Interviewer: The target is a hemoglobin-like flavoprotein from Chromatiaceae, possibly just one domain of it: MTSDDIALVRTSWAQLQPQAEQVGAALYQRMFNDHPELRRLFKGEMDEQAHKLMRMVNRTVDTLDDLTSLNRVIIMMGARHSGYGVEDEDYPKMRNALVATLDTHLGSEFTPETRSAWISVYGELAELMMEGAAS

The starting nanobody, numbered sequentially along its chain, is: QVQLVESGGGLVQAGGSLRLSCAASGYTSGDWAIGWYRQAPGKERELVAGIFTADDTTYYADSVKGRFTISRDNAKNTVYLQMNSLKPEDTAVYYCAAVNFDDDFEFYWGQGTQVTVSS

Backbone model:
């Protein structure tokens, strides 16, 4: 990911933060509507899981410019999610749901450049998650 | 306030074993990861092994997998790193760290303990 990608992700995420709970709920609903089999990976209260996911996204966006610290966290998170049963094939499914949810909530602010930036950032984070899962 | 105290480092011959201890206190409730990191001279600090307090999920770096085992004793609030089949390349300062995975990912570090593996 480039410094331009990081800036686009941070700018667009800042616009969404006041509605993060609504974004989290929408993301969760889209994931399970598009891929019902993903429900097996999530236990407990749906709104609690969506809230935790949005907090994790927020912290990840805040640390994108500190790759050393980010790598340490993301690798461990990947190992944990592998223990929950997340497979490599699930990351594109979750990416697609995220991008579609961002598109809905950002509207015209979700430019092709912003979309490409989110895909690029997600791709690098997913690679670190899969590295943790393989260990 | 989170406090971490490492012990168990020392000098050992290649092929030998050591057990590191990390006595931990001051956790807030939540989802924490306790991990062992190491730093060799001239290198960056790297994650070696970790364990999550909420579900005991573990992680091991490829370089130590099968040789090192992380475990936790809740009654003593202590995390252990059993290091077997030690190699000279395992020589480093080993740090215990706690990270709040349910909040801001702040790192709390111990002072470090030296492990030296002679050939």

Designer: Every structure and every effect on binding here comes from computational prediction, not measurement.

Interviewer: The first candidate has isoleucine in place of Thr57, in the binder's CDR2. What happens?

Designer: Predicted affinity increases, and this becomes the parent for further changes. Threonine rests against the target's Arg80 alone, while isoleucine also reaches Gly83 and Tyr84. The larger nonpolar side chain probably covers this stretch of helix better.

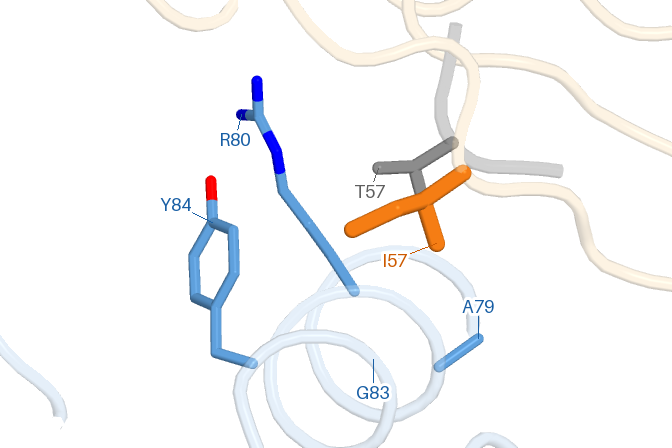
Isoleucine in place of Thr57 near the target's Arg80, Gly83 and Tyr84, with old side chains gray, new ones orange and target residues blue. In every panel, a dashed line is a polar contact in that particular model; some don't hold up in repeat predictions, and the text doesn't count them.

Interviewer: What about serine in place of Ile51, proline in place of Ala54 and leucine in place of Ile57, all in CDR2?

Designer: That candidate ranks lower, so the parent stays. Leucine keeps the target's Gly83 and Tyr84 but loses Arg80, and positions 51 and 54 give up faint contacts with its Met76 and Arg80. Leucine's branching may fit less well, or the other changes may disturb the loop.

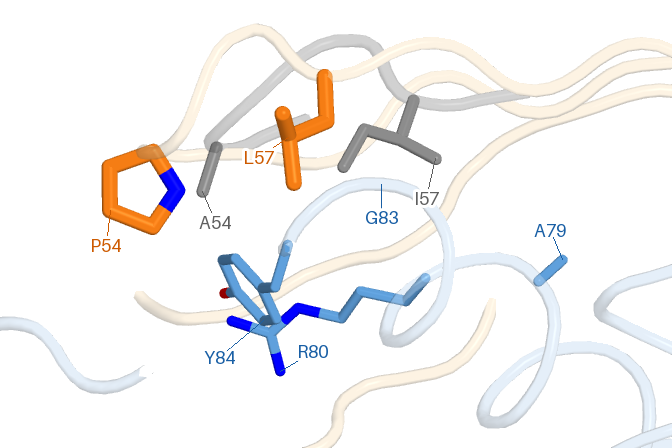
Leucine in place of Ile57 and proline in place of Ala54, with the target's Ala79, Arg80, Gly83 and Tyr84.

Interviewer: In CDR3, how about leucine in place of Phe101, valine in place of Asp103 and methionine in place of Phe105?

Designer: Predicted affinity is about the same, and the parent is kept. Leu101 only grazes the target's Val73 and Met77, where phenylalanine packed, and Val103 cannot form the salt bridge to its Arg55. Met105 preserves packing on the target's Met56 and Arg59, which may help explain the tolerance.

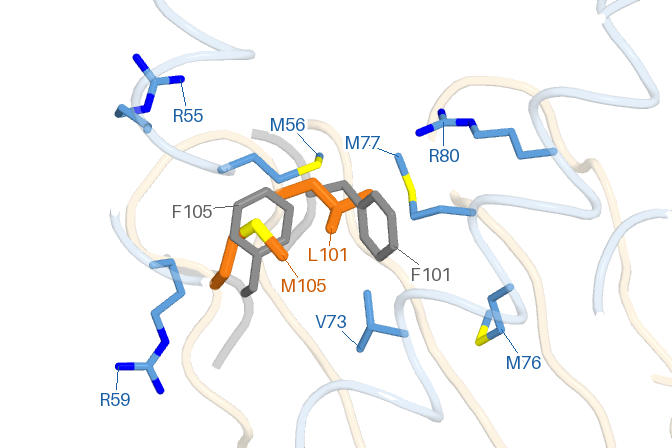
Methionine in place of Phe105 and leucine in place of Phe101, with the target's Met56, Arg59, Val73 and Met77.

Interviewer: And glutamine in place of Asp31 in CDR1, threonine in place of Gly50 in CDR2, and leucine in place of Phe101?

Designer: It ranks far lower and is dropped. The predicted pose is too uncertain to read new contacts from. In the parent, Asp31 forms salt bridges with the target's Lys52 and Arg80, Gly50 lies by its Met76, and Phe101 packs against its Val73 and Met77. Leu101 was tolerated in the previous combination, so lost charge or crowding at position 50 seems a likelier cause.

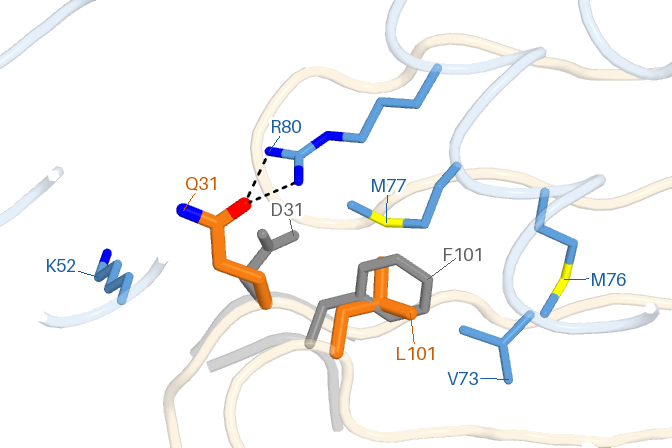
Leucine in place of Phe101 and glutamine in place of Asp31, with the target's Lys52, Val73, Met77 and Arg80.

Interviewer: What comes of methionine in place of Ile51 and proline in place of Phe52, in CDR2?

Designer: The candidate is predicted to bind more weakly and is set aside. Met51 loses a faint contact with the target's Met76, while Pro52 still meets Met76 and Arg80 and adds Ala79. However, the binder's Asp55 loses its salt bridge to Arg80 and its hydrogen bond to Tyr84, and Ile57 leaves Arg80. Proline's constrained backbone may rearrange the loop.

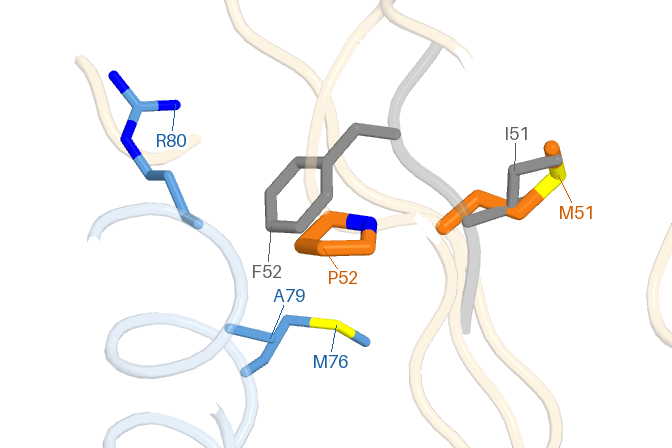
Proline in place of Phe52 and methionine in place of Ile51 by the target's Met76, Ala79 and Arg80, with the old binder overlaid on the new pose.

Interviewer: Take tryptophan in place of Phe52, with lysine in place of Glu106 in CDR3.

Designer: Predicted affinity rises, making this the new parent. Tryptophan keeps the packing on the target's Met76 and Arg80 and adds a hydrogen bond to the Met76 backbone, which phenylalanine cannot donate. Lys106 gives up glutamate's salt bridge to the target's Arg59 and finds no lasting partner. Tryptophan is the more plausible source of the gain, though the two changes are not separated.

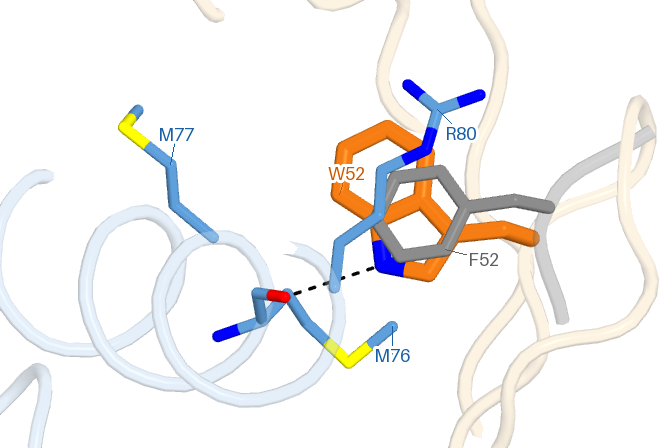
Tryptophan in place of Phe52, with the target's Met76, Met77 and Arg80.

Interviewer: How does serine in place of Asp31 fare, with leucine in place of Asp103?

Designer: Predicted affinity holds steady, and the parent remains. Serine replaces the salt bridge to the target's Arg80 with a hydrogen bond. Position 103 loses its backbone hydrogen bond to the target's Arg59, but the binder's Asp102 gains one. Neither original charge appears essential here.

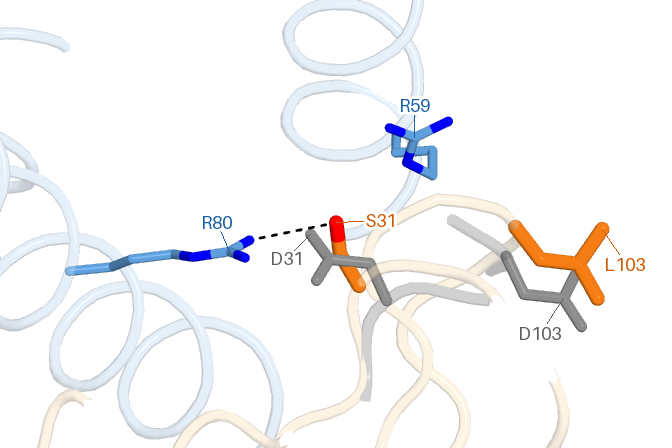
Serine in place of Asp31 and leucine in place of Asp103, with the target's Arg59 and Arg80.

Interviewer: Now aspartate in place of Phe105 and leucine in place of Phe107, both in CDR3?

Designer: Predicted affinity falls sharply, so neither is kept. Phe105 lies against the target's Met56, Arg59 and Val73, and Phe107 against its Ser69, Arg72 and Val73. The replacements only brush Arg59 and Arg72, respectively. This patch seems to need broad nonpolar cover, even though it includes arginines.

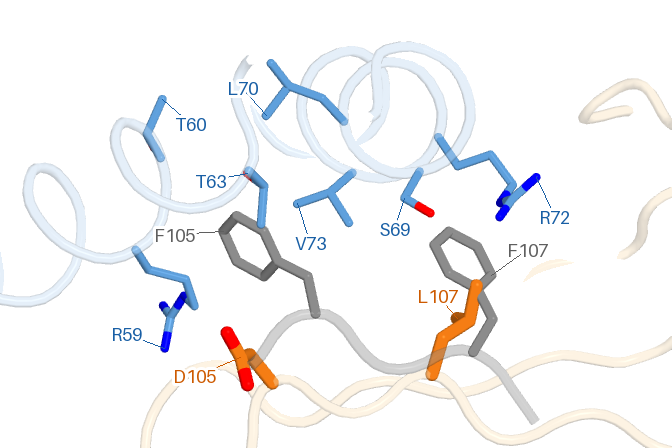
Aspartate in place of Phe105 and leucine in place of Phe107, with the target's Arg59, Ser69, Arg72 and Val73.

Interviewer: What does asparagine in place of Ile57 do?

Designer: It ranks much lower, and isoleucine stays. Packing on the target's Arg80, Gly83 and Tyr84 shrinks to light touches on Arg80 and Tyr84, and the binder's Trp52 loses its hydrogen bond. Together with the threonine comparison, this suggests that position 57 favors a nonpolar side chain.

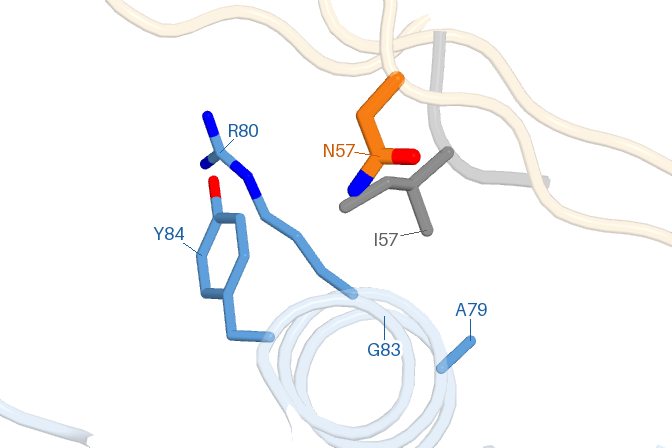
Asparagine in place of Ile57, with the target's Arg80, Gly83 and Tyr84.

Interviewer: And tyrosine in place of Gly50?

Designer: This is predicted to bind far more weakly and is discarded. Tyrosine packs on the target's Met76, which glycine hardly reaches, but the binder's Leu47 loses Ile75 and Met76, and Trp52 loses its hydrogen bond. The ring probably intrudes on space its neighbors need. Crowding would also fit the candidate carrying Thr50.

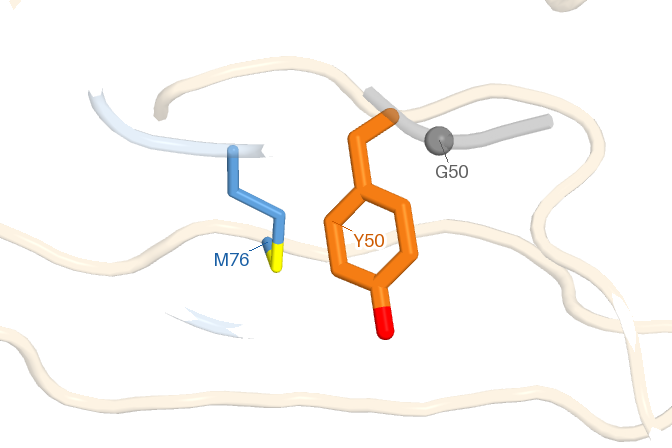
Tyrosine in place of Gly50, with the target's Met76.

Interviewer: What about glutamate in place of Asp102, in CDR3?

Designer: The ranking barely moves, so the parent stands. Aspartate only skims the target's Arg55 and Arg59, and glutamate skims Arg59. A longer acid appears to offer little at this loosely engaged position.

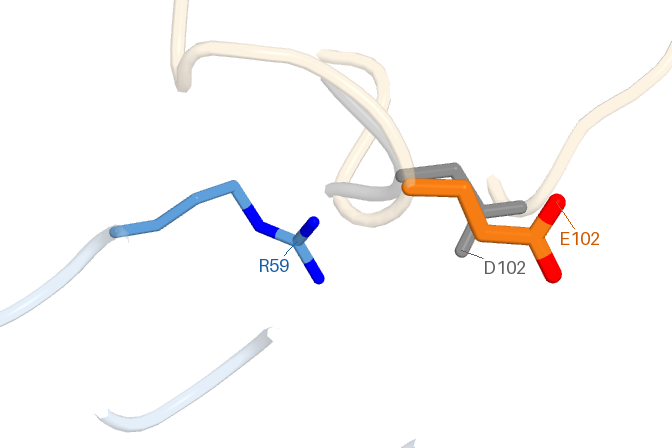
Glutamate in place of Asp102, with the target's Arg59.

Interviewer: Suppose tyrosine goes in place of Trp52.

Designer: Predicted affinity decreases steeply, and tryptophan is retained. Tyrosine makes the same hydrogen bond to the target's Met76 backbone and also packs on Met76 and Arg80, so its own contacts do not explain the drop. Nearby, the binder's Leu47 loses Ile75 and Met76, and its Tyr59 loses Ile75. Perhaps making that bond from a different ring shifts the surrounding fit.

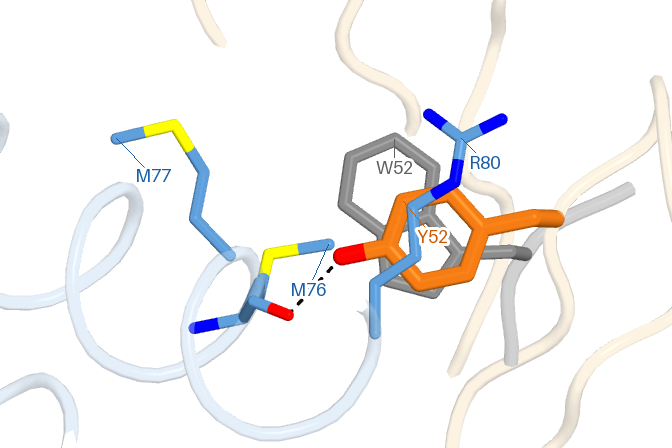
Tyrosine in place of Trp52, with the target's Met76, Met77 and Arg80.

Interviewer: And glutamine in place of Trp52, with aspartate in place of Phe107?

Designer: That ranks far below the parent and is not carried forward. Glutamine hydrogen-bonds to the target's Arg80 but leaves Met76, and Asp107 keeps only Val73, losing Ser69 and Arg72. The binder's Asp55 also loses its bonds to Arg80 and Tyr84. New polar contacts apparently cannot make up for the two rings.

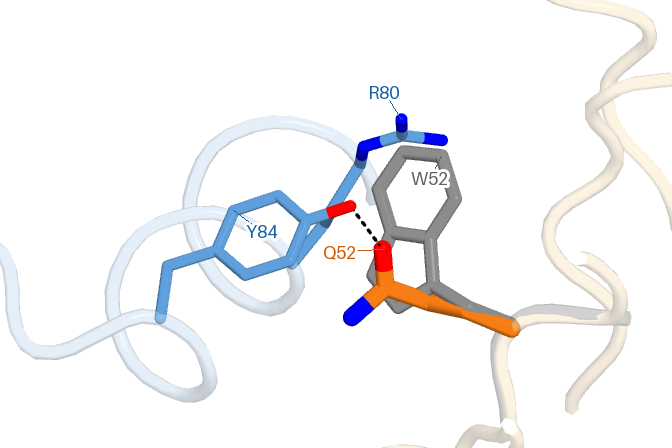
Glutamine in place of Trp52 by the target's Arg80 and Tyr84, with the old binder overlaid on the new pose.

Interviewer: How about leucine in place of both Ile51 and Tyr59, in CDR2?

Designer: Predicted affinity falls, leaving the parent in place. Leu59 keeps the target's Ile75 and Ala79 but no longer reaches Gly132 and Ser135, so it may be too short. Leu51 loses the faint Met76 contact. Every candidate that replaces Ile51 ranks lower, but each carries other changes too.

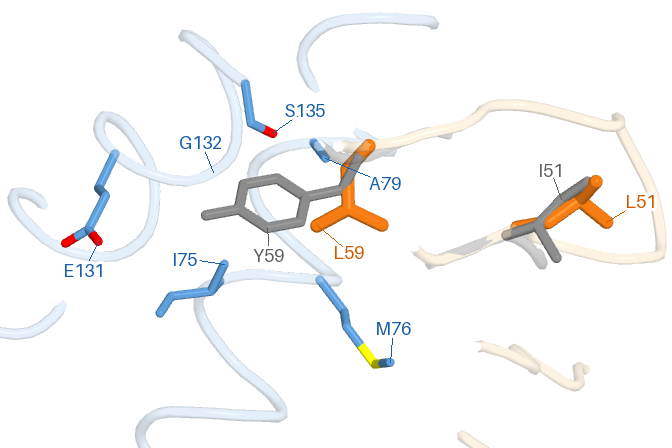
Leucine in place of Tyr59 and Ile51, with the target's Ile75, Met76, Ala79, Gly132 and Ser135.

Interviewer: Consider phenylalanine in place of Asp55, glutamine in place of Tyr59 and tyrosine in place of Phe105.

Designer: The combination is predicted to bind much more weakly and is dropped. Phe55 packs on the target's Tyr84 but forfeits the hydrogen bond to it and the salt bridge to Arg80. Gln59 adds hydrogen bonds to the target's Ile75 and Gly132 backbones, and Tyr105 adds one to its Thr60 while leaving Met56. Losing the acid is a plausible cause, though it is not isolated.

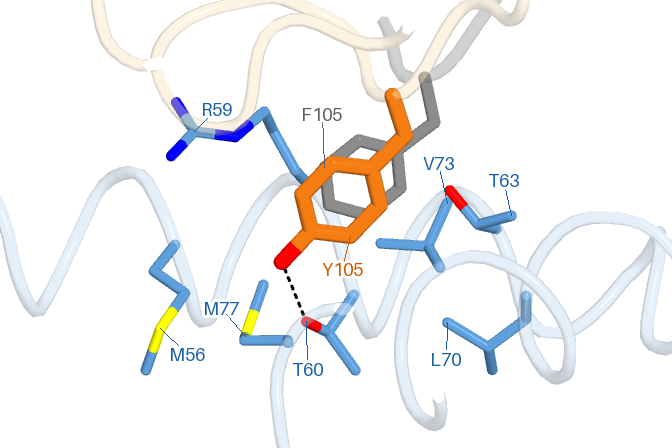
Tyrosine in place of Phe105, with the target's Met56, Arg59, Thr60, Leu70, Val73 and Met77.

Interviewer: What of arginine in place of Lys106?

Designer: Predicted affinity is essentially unchanged, and lysine stays. Neither positively charged side chain makes a consistent contact with the target, which probably explains it.

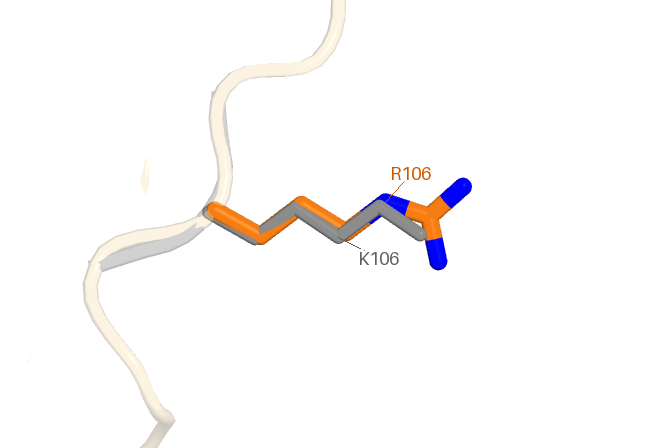
Arginine in place of Lys106, with no target residue near enough to draw.

Interviewer: And tryptophan in place of Tyr59, asparagine in place of Asp102 and leucine in place of Phe107?

Designer: It ranks far lower, so the parent holds. Trp59 keeps tyrosine's packing and adds hydrogen bonds to the target's Gly132 and Ser135, and Asn102 gains a backbone hydrogen bond to its Arg55. Leu107, however, keeps only the target's Arg72, losing Ser69 and Val73. Every candidate lacking Phe107 ranks far lower, which suggests the ring matters, although it is never changed alone.

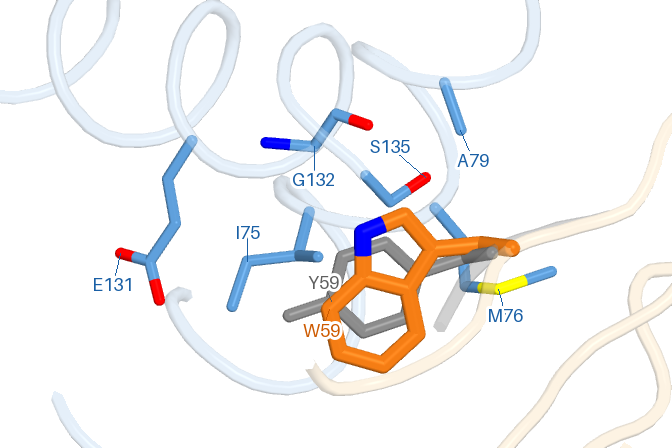
Tryptophan in place of Tyr59, with the target's Ile75, Ala79, Gly132 and Ser135.

Interviewer: What about glutamate in place of Asp55, with tyrosine in place of both Phe101 and Asp103?

Designer: Predicted affinity increases, and all three changes are kept. Glu55 retains the bonds to the target's Arg80 and Tyr84 and adds packing on Tyr84. Tyr101 still packs against the target's Val73 and Met77 and adds a hydrogen bond to the Val73 backbone. Tyr103 keeps the backbone hydrogen bond to its Arg59, and the binder's Asp102 gains one. Extending existing contacts probably helps, but no single change can be credited.

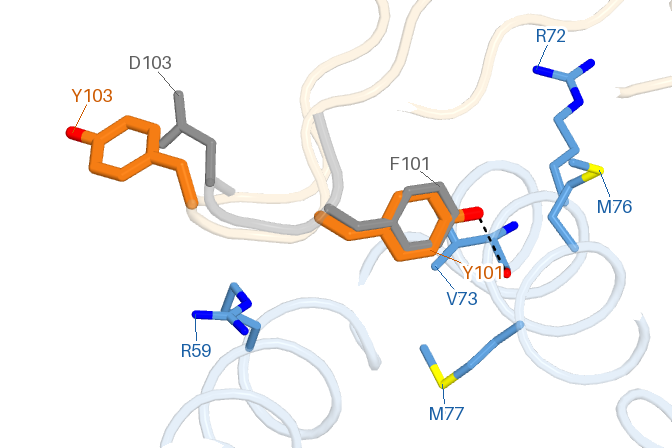
Tyrosine in place of Phe101 and Asp103, with the target's Arg59, Val73 and Met77.

Interviewer: Which design comes out best overall?

Designer: That last candidate, with Trp52, Glu55, Ile57, Tyr101, Tyr103 and Lys106. It ranks far above the start and has a confidently predicted interface. Its sequence is: QVQLVESGGGLVQAGGSLRLSCAASGYTSGDWAIGWYRQAPGKERELVAGIWTAEDITYYADSVKGRFTISRDNAKNTVYLQMNSLKPEDTAVYYCAAVNYDYDFKFYWGQGTQVTVSS

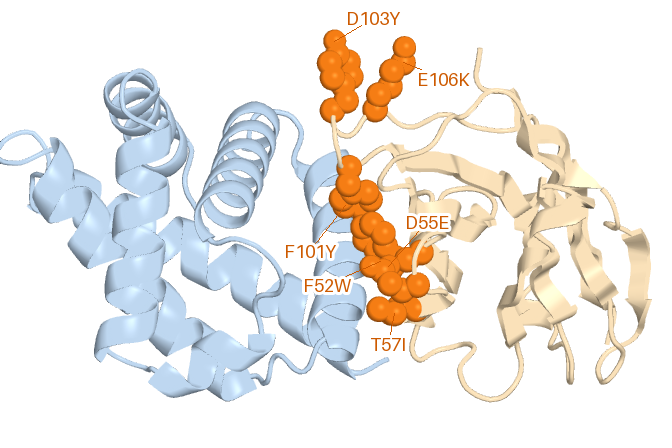
The final complex, with the target pale blue, the binder pale orange and side chains that differ from the start as orange spheres.

Interviewer: So what does this target want from a binder?

Designer: The predictions favor close packing along the target's helix from Arg72 to Tyr84. In CDR2, that means tryptophan at 52 against Met76 and Arg80, isoleucine at 57 over Gly83 and Tyr84, and an acid at 55 bonding to Arg80 and Tyr84. Tyrosine at 59 spans from the target's Ile75 to Ser135, while the framework's Leu47 rests on Met76.

In CDR3, they favor rings around the target's Val73: phenylalanine at 107, with tyrosine at 101 and phenylalanine at 105, although leucine and methionine together are tolerated at those two. Binder positions 31, 102, 103 and 106 appear more forgiving.

The predictions argue against bulk at 50, asparagine at 57 and tyrosine at 52. Less directly, they argue against proline at 52, removing the acid at 55, or placing acids at 105 and 107. Added hydrogen bonds accompany a gain here only when the existing packing largely survives.